# A nanobody against a Shuttleworthia DUF3783 protein

The starting design was a nanobody set against a largely helical face of a DUF3783 domain-containing protein from Shuttleworthia.

Target sequence: MTRKLLLFCVDQDRLREIRRLAQRMDIEVVRIERPGYWQKLGYLAKMTGFTEESRVYMGAEFPEEMMLMVGFGSRDLDWFLAAWKETGLPPVRLKAMATQTNLQWSPVALFQELFEEDRQMRFGS

Starting nanobody: QVQLQESGGGLVQAGGSLRLSCAASGSNVKYYAYGWYRQAPGKEREQVAGIRYDGDTYYADSVKGRFTISRDNDTVYLQMNSLKPEDTAVYYCAARDGLFPKPGGSGAYWGQGTQVTVSS

Co-folded model of the target and the binder:
């Protein structure tokens, strides 16, 4: 399976920086636009077995960036995170590994879970 | 299942230092986010520091510049310098799944705590 990064709510400069890093590591980058925020993550990652959702997302943009890592093994993850650190770029705070379970989620659902988990980690609940 | 075991607590004079350790065992522990929390008698538990799997850190204002959180793959540390009597508390390590979110949240795993006592 091809390694991919699905990116949400990233501006052009940030996207360029991430693409430069990903290209060196043979990782595909896909920026997901707001109309797709109801789609299943597996569909957005162009995986087989996922059908298109007919709803179009018309809500607000996420309040911050998010990244989903698709097709990564443990070694891939370690190397990618180390390479990212070497660049000095700020990390994407809300990030997750794709799983069989969360590939069935929408970007909205993923964002809500990651945002709440990050808030709890930083504010002690 | 993740289990956490704290060590390194004890009695120290004000101005002294202690280093707490939190050994984690279980699947994917190197990708968890970790926090150190403390609870003094009669007070609510508060987070004093946190660290994500990618090294991003958080500190409560009351400990900034004095405490340093760090980690390796399965162990999280809290270096506590310039200790004050108000740092006296039971210190707890907590872990949260940072990369594999579950519906309704993952919850936190907690250690049993280690006592830190700072005498004046």
């Amino acid at each position: 399976m091809t390694r991919k990064l699905l990116l949400f709510c990233v501006d052009q400069d940030r996207l360029r920086e991430i693409r430069r890093l990903a290209q060196r590591m043979d990782i595909e980058v896909v920026r997901i636009e707001r109309p797709g925020y109801w789609q299943k993550l597996g569909y957005l990652a162009k995986m087989t077995g996922f059908t298109e959702e007919s709803r179009v997302y018309m809500g607000a943009e996420f309040p911050e960036e998010m990244m989903l890592m698709v097709g990564f093994g443990s070694r891939d993850l370690d190397w990618f995170l180390a390479a990212w650190k070497e660049t000095g770029l700020p990390p994407v705070r809300l990030k997750a590994m794709a799983t069989q379970t969360n590939l069935q989620w929408s970007p909205v659902a993923l964002f809500q879970e990651l945002f709440e988990e990050d808030r709890q980690m930083r504010f002690g609940s | 299942q993740v289990q956490l075991q704290e060590s390194g607590g004890g009695l120290v004079q004000a101005g002294g230092s202690l280093r707490l350790s939190c050994a984690a065992s279980g699947s994917n522990v190197k990708y968890y986010a970790y926090g150190w929390y403390r609870q003094a008698p009669g007070k609510e538990r508060e987070q004093v520091a946190g660290i994500r799997y990618d090294g991003d850190t958080y500190y409560a204002d009351s400990v900034k510049g004095r405490f340093t959180i760090s980690r390796d793959n399965d162990t999280v540390y809290l270096q506590m310098n310039s200790l004050k009597p108000e740092d006296t508390a039971v210190y707890y390590c907590a872990a949260r799944d940072g990369l594999f979110p579950k519906p309704g949240g993952s919850g936190a795993y907690w250690g049993q705590g280690t006592q830190v006592t700072v005498s004046s």

With each chain numbered sequentially, the binder's CDR1 met the target's Asp78, and its CDR2 formed salt bridges with Lys95 and Asp118. CDR3 paired backbones with the target's strand at Met97, then passed Trp105 to hydrogen-bond with Glu113 and Glu117. All structures and binding outcomes here were computed, not measured.

## Y31N and F100Y

Variant Y31N/F100Y gave a loss in predicted affinity and was set aside. In CDR1, Tyr31 had packed on the target's Leu77 and hydrogen-bonded to Ser74 and Asp78; in CDR3, Phe100 had rested on Met97 and Thr99. The variant had no reliable pose, leaving the cause unclear.

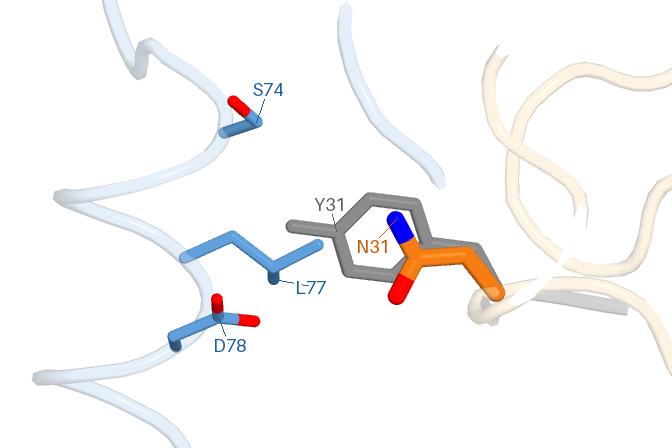
Y31N beside the target's Ser74, Leu77 and Asp78, with the old side chain gray, the new one orange and target residues blue. Each close-up shows one of several predicted models, with close polar atoms joined by dashes; only those that persist from model to model count as bonds in the text.

## Y53W and R96E

The binder carrying Y53W and R96E was predicted to fall far short of the working design. Tyr53 in CDR2 had lain against the target's Leu81 and Lys95, while Arg96 in CDR3 had hydrogen-bonded to Gln120. No dependable pose emerged, but a carboxylate near the target's Glu117, or the bulkier indole, may have been unwelcome.

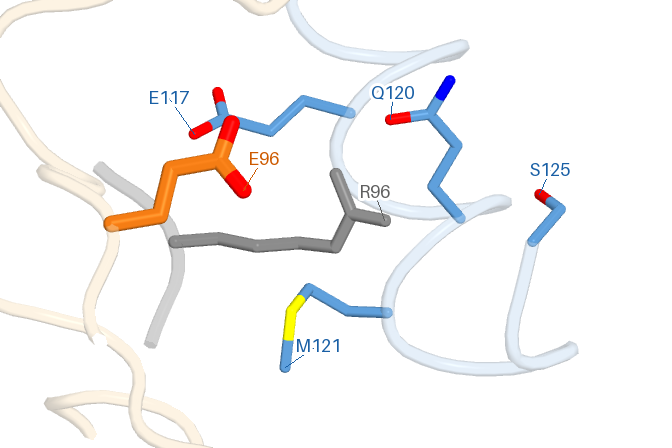
R96E with the target's Glu117, Gln120, Met121 and Ser125.

## N28D

Swapping in N28D left a weaker predicted binder. Asn28 in CDR1 had made no lasting target contact and the variant could not be placed with confidence, so contacts offered no explanation.

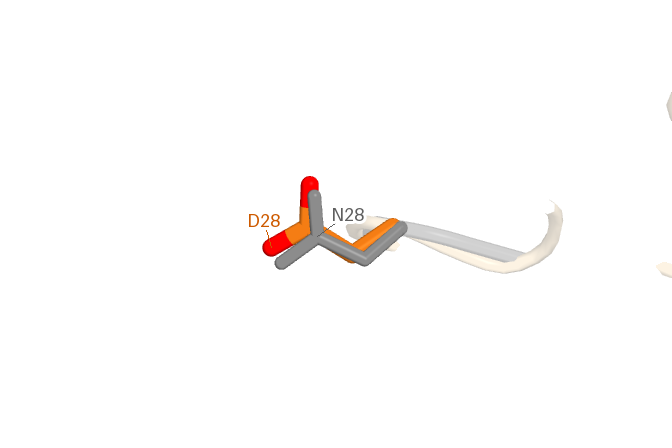
N28D laid onto the earlier pose, with no target residue near enough to draw.

## G98L

In the G98L mutant, predicted binding was enhanced, and this became the working design. Gly98 in CDR3 had only grazed the target's Lys95, whereas leucine packed against Glu117. It probably filled spare room beside that helix, outweighing a hydrogen bond lost by framework residue Gln47.

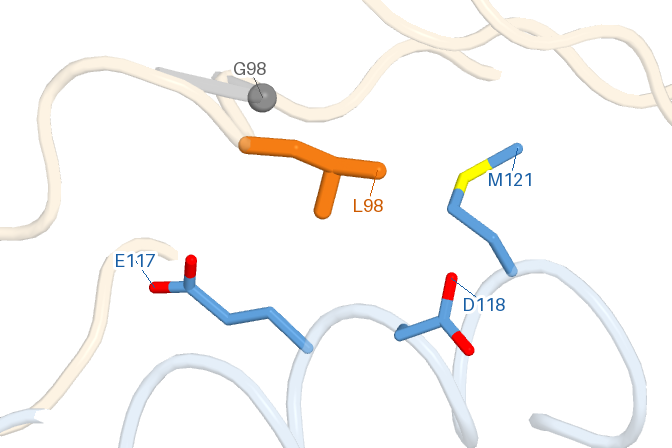
G98L with the target's Glu117, Asp118 and Met121.

## Y58H

Variant Y58H came out about level in predicted affinity and was not adopted. Both rings packed on the target's Arg122, suggesting that this CDR2 position could manage with a smaller aromatic group.

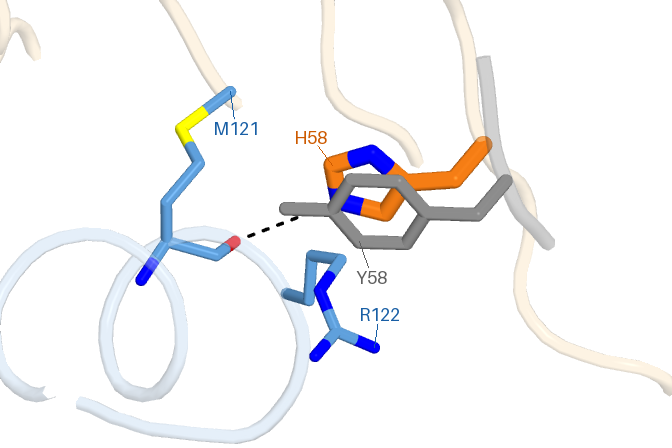
Y58H with the target's Met121 and Arg122.

## L98Y

Carrying L98Y, the binder underperformed the working design in prediction. Tyrosine gave up leucine's packing on the target's Glu117 for hydrogen bonds to Asp118 and the Arg93 backbone. These may have been poor compensation, since polar groups must shed water before they pair.

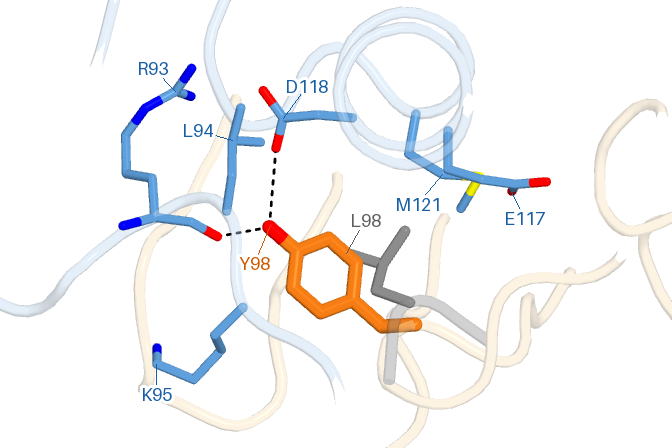
L98Y with the target's Arg93, Lys95, Glu117, Asp118 and Met121.

## G105Y

With G105Y swapped in, modelled binding ended up weaker. The backbone of CDR3's Gly105 had hydrogen-bonded to the target's Glu113; tyrosine lost that bond and merely brushed Glu113 and Glu117. The loop may have needed glycine's flexibility to approach the helix.

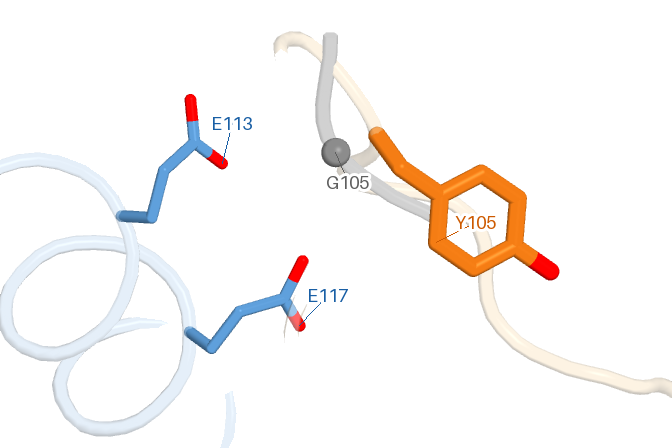
G105Y with the target's Glu113 and Glu117.

## G50A and P103R

The G50A/P103R mutant showed enhanced predicted binding, and both edits were carried forward. In CDR2, alanine packed on the target's Met121, where glycine had made no consistent contact. In CDR3, arginine kept proline's contact with the target's Trp105 but lost that with Thr101. The added methyl group plausibly helped, though neither edit was tested alone.

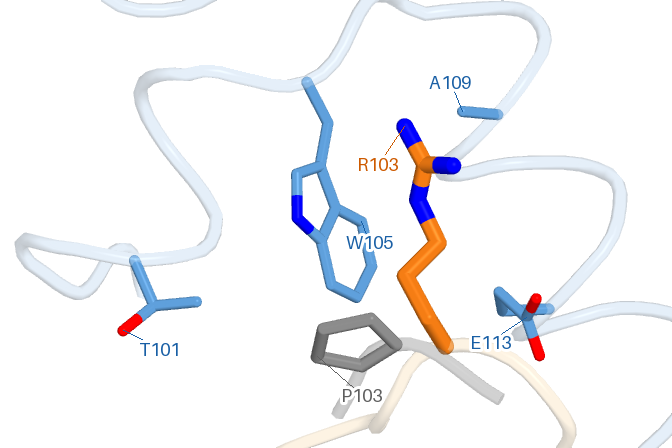
P103R with the target's Thr101, Trp105, Ala109 and Glu113.

## Y58N and R96D

Variant Y58N/R96D gave a large loss in predicted affinity. Asn58 still touched the target's Arg122 but lacked tyrosine's hydrogen bond to Arg93. Arg96 had by now formed a salt bridge with the target's Glu117; aspartate put a like charge there instead, and the binder's Gly105 and Ser106 lost their backbone hydrogen bonds. Repulsion seemed the likelier cause, although the edits came together.

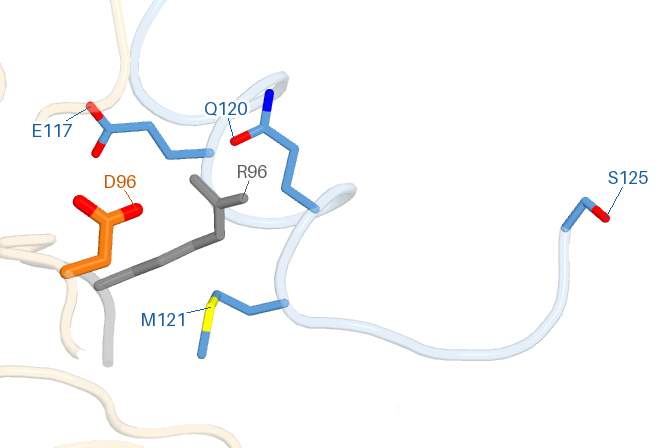
R96D with the target's Glu117, Gln120, Met121 and Ser125.

## G35F

The binder carrying G35F was predicted to outperform the working design and replaced it. Gly35 in CDR1 had scarcely reached the target's Met121. Phenylalanine packed against it, and the binder's Leu98 joined in. Aromatic rings pair well with methionine, and enclosing this nonpolar side chain probably explained the gain.

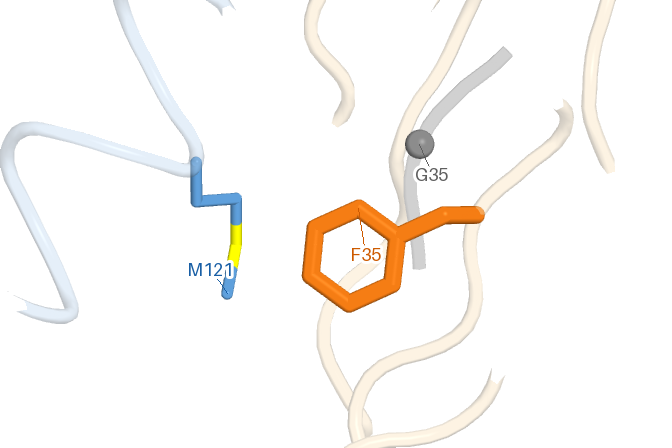
G35F with the target's Met121.

## L98H and P101S

Swapping in L98H and P101S produced a far weaker predicted binder. His98 touched the target's Met121 but no longer Glu117. In CDR3, Pro101 had nestled among the target's Ala96, Trp105 and Leu114, whereas serine offered only a backbone hydrogen bond to Asn102. The binder's Arg96 salt bridge and Gly104 hydrogen bond also vanished, suggesting that lost nonpolar packing had unsettled the loop.

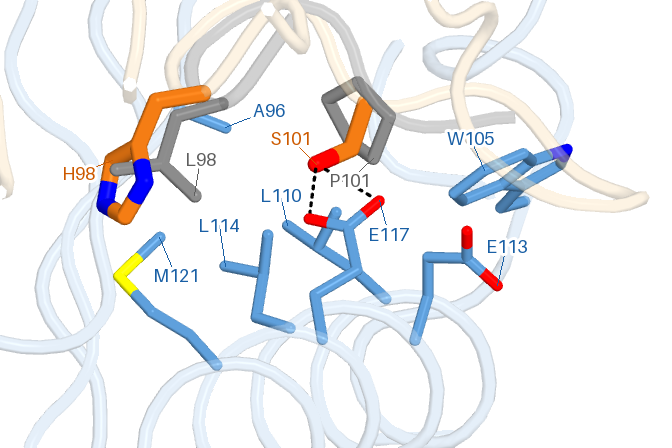
P101S and L98H with the target's Ala96, Trp105, Leu114, Glu117 and Met121.

## N28Q and K102H

In the N28Q/K102H mutant, predicted binding was diminished. Old and new residues alike only skimmed the target, position 28 near Ser74 and CDR3 position 102 near Trp105 and Glu113. The contacts did not account for the decline.

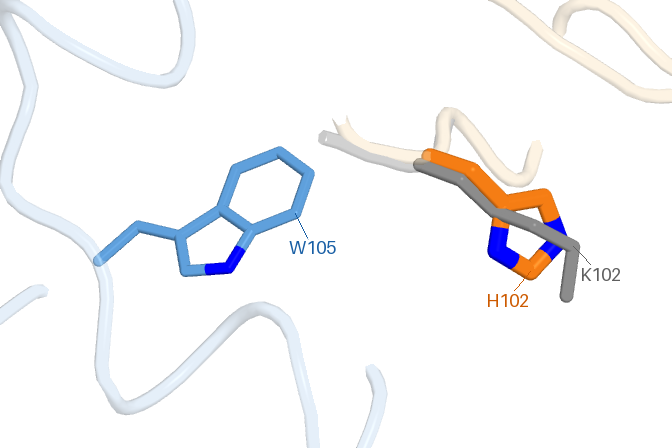
K102H with the target's Trp105.

## Y31R

Variant Y31R gave near parity in predicted affinity, and tyrosine was retained. Tyr31 had packed on the target's Leu77, Asp78 and Leu81 and hydrogen-bonded to Asp78; arginine just grazed Leu77. Gains elsewhere, including a salt bridge from the binder's Asp54 to the target's Lys95, may have offset the loss.

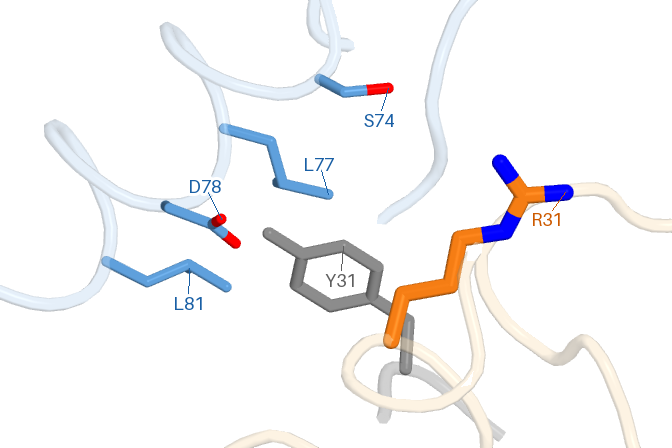
Y31R with the target's Ser74, Leu77, Asp78 and Leu81.

## Y53L and R96K

Carrying Y53L and R96K, the binder surpassed the working design in prediction, and both edits were kept. Leu53 preserved packing on the target's Leu81 without tyrosine's hydrogen bond to Lys95, and Lys96 maintained the salt bridge to Glu117. The binder's Asp54 gained contact with the target's Pro91 and bridged to Lys95, while Ser106 regained its bond to Glu117. These neighbors may have settled better, but neither edit could be credited separately.

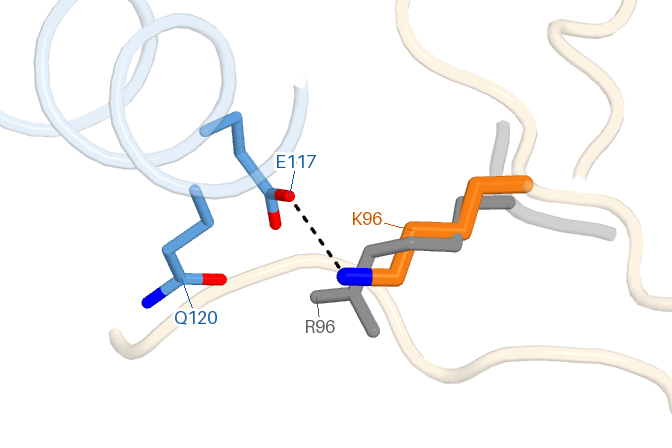
R96K with the target's Glu117 and Gln120.

## L53N and L98Y

With L53N and L98Y swapped in, the binder ended up weaker in the model. Asn53 abandoned leucine's packing on the target's Leu81, and Tyr98 shifted from Glu117 to Met121. The binder's Arg52 also lost its hydrogen bond to the target's Arg93 backbone. Since L98Y alone had already fared poorly, the share owed to L53N remained uncertain.

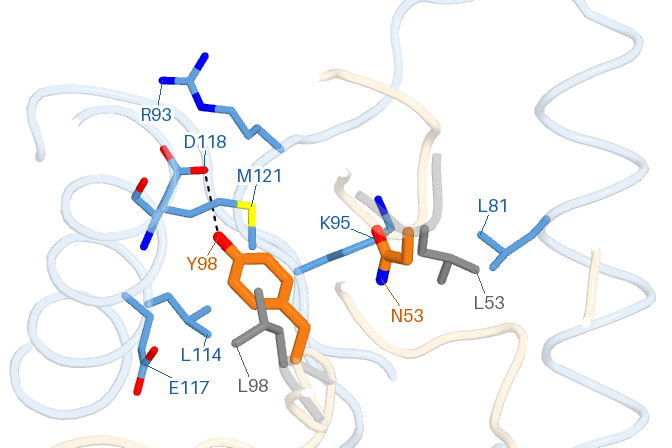
L98Y and L53N with the target's Leu81, Arg93, Lys95, Glu117 and Met121.

## The final design and the target's preferences

The best design combined G35F, G50A, Y53L, R96K, G98L and P103R. It had a confidently modelled interface and was predicted to bind far better than the starting nanobody.

Final nanobody: QVQLQESGGGLVQAGGSLRLSCAASGSNVKYYAYFWYRQAPGKEREQVAAIRLDGDTYYADSVKGRFTISRDNDTVYLQMNSLKPEDTAVYYCAAKDLLFPKRGGSGAYWGQGTQVTVSS

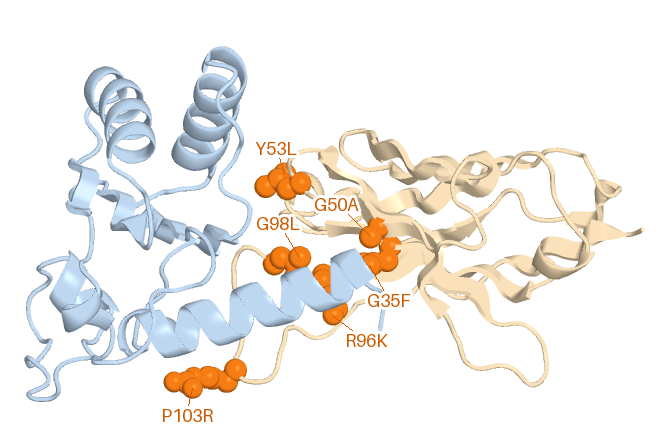
The final complex, with the target pale blue, the binder pale orange and side chains changed from the start as orange spheres.

The predictions favored nonpolar packing surrounded by complementary charges. The target's Met121 suited phenylalanine at binder position 35, with alanine at 50 alongside, and leucine did best at 98. Edits made in pairs pointed, less firmly, to leucine at 53, proline at 101 and a positive charge at 96 facing the target's Glu117.

The binder's Lys30, Arg52 and Asp54 supplied salt bridges to the target's Asp78, Asp118 and Lys95, respectively. Its Leu99 and Phe100 held the strand at Met97, and the backbone from Gly104 to Ser106 engaged Glu113 and Glu117, though of these residues only Gly105 was varied alone. Position 31 tolerated arginine, and 58 histidine. The predictions argued against acidic residues at 96 or 28, polar rings at 98, a bulky residue at 105, and trading nonpolar packing for extra hydrogen bonds.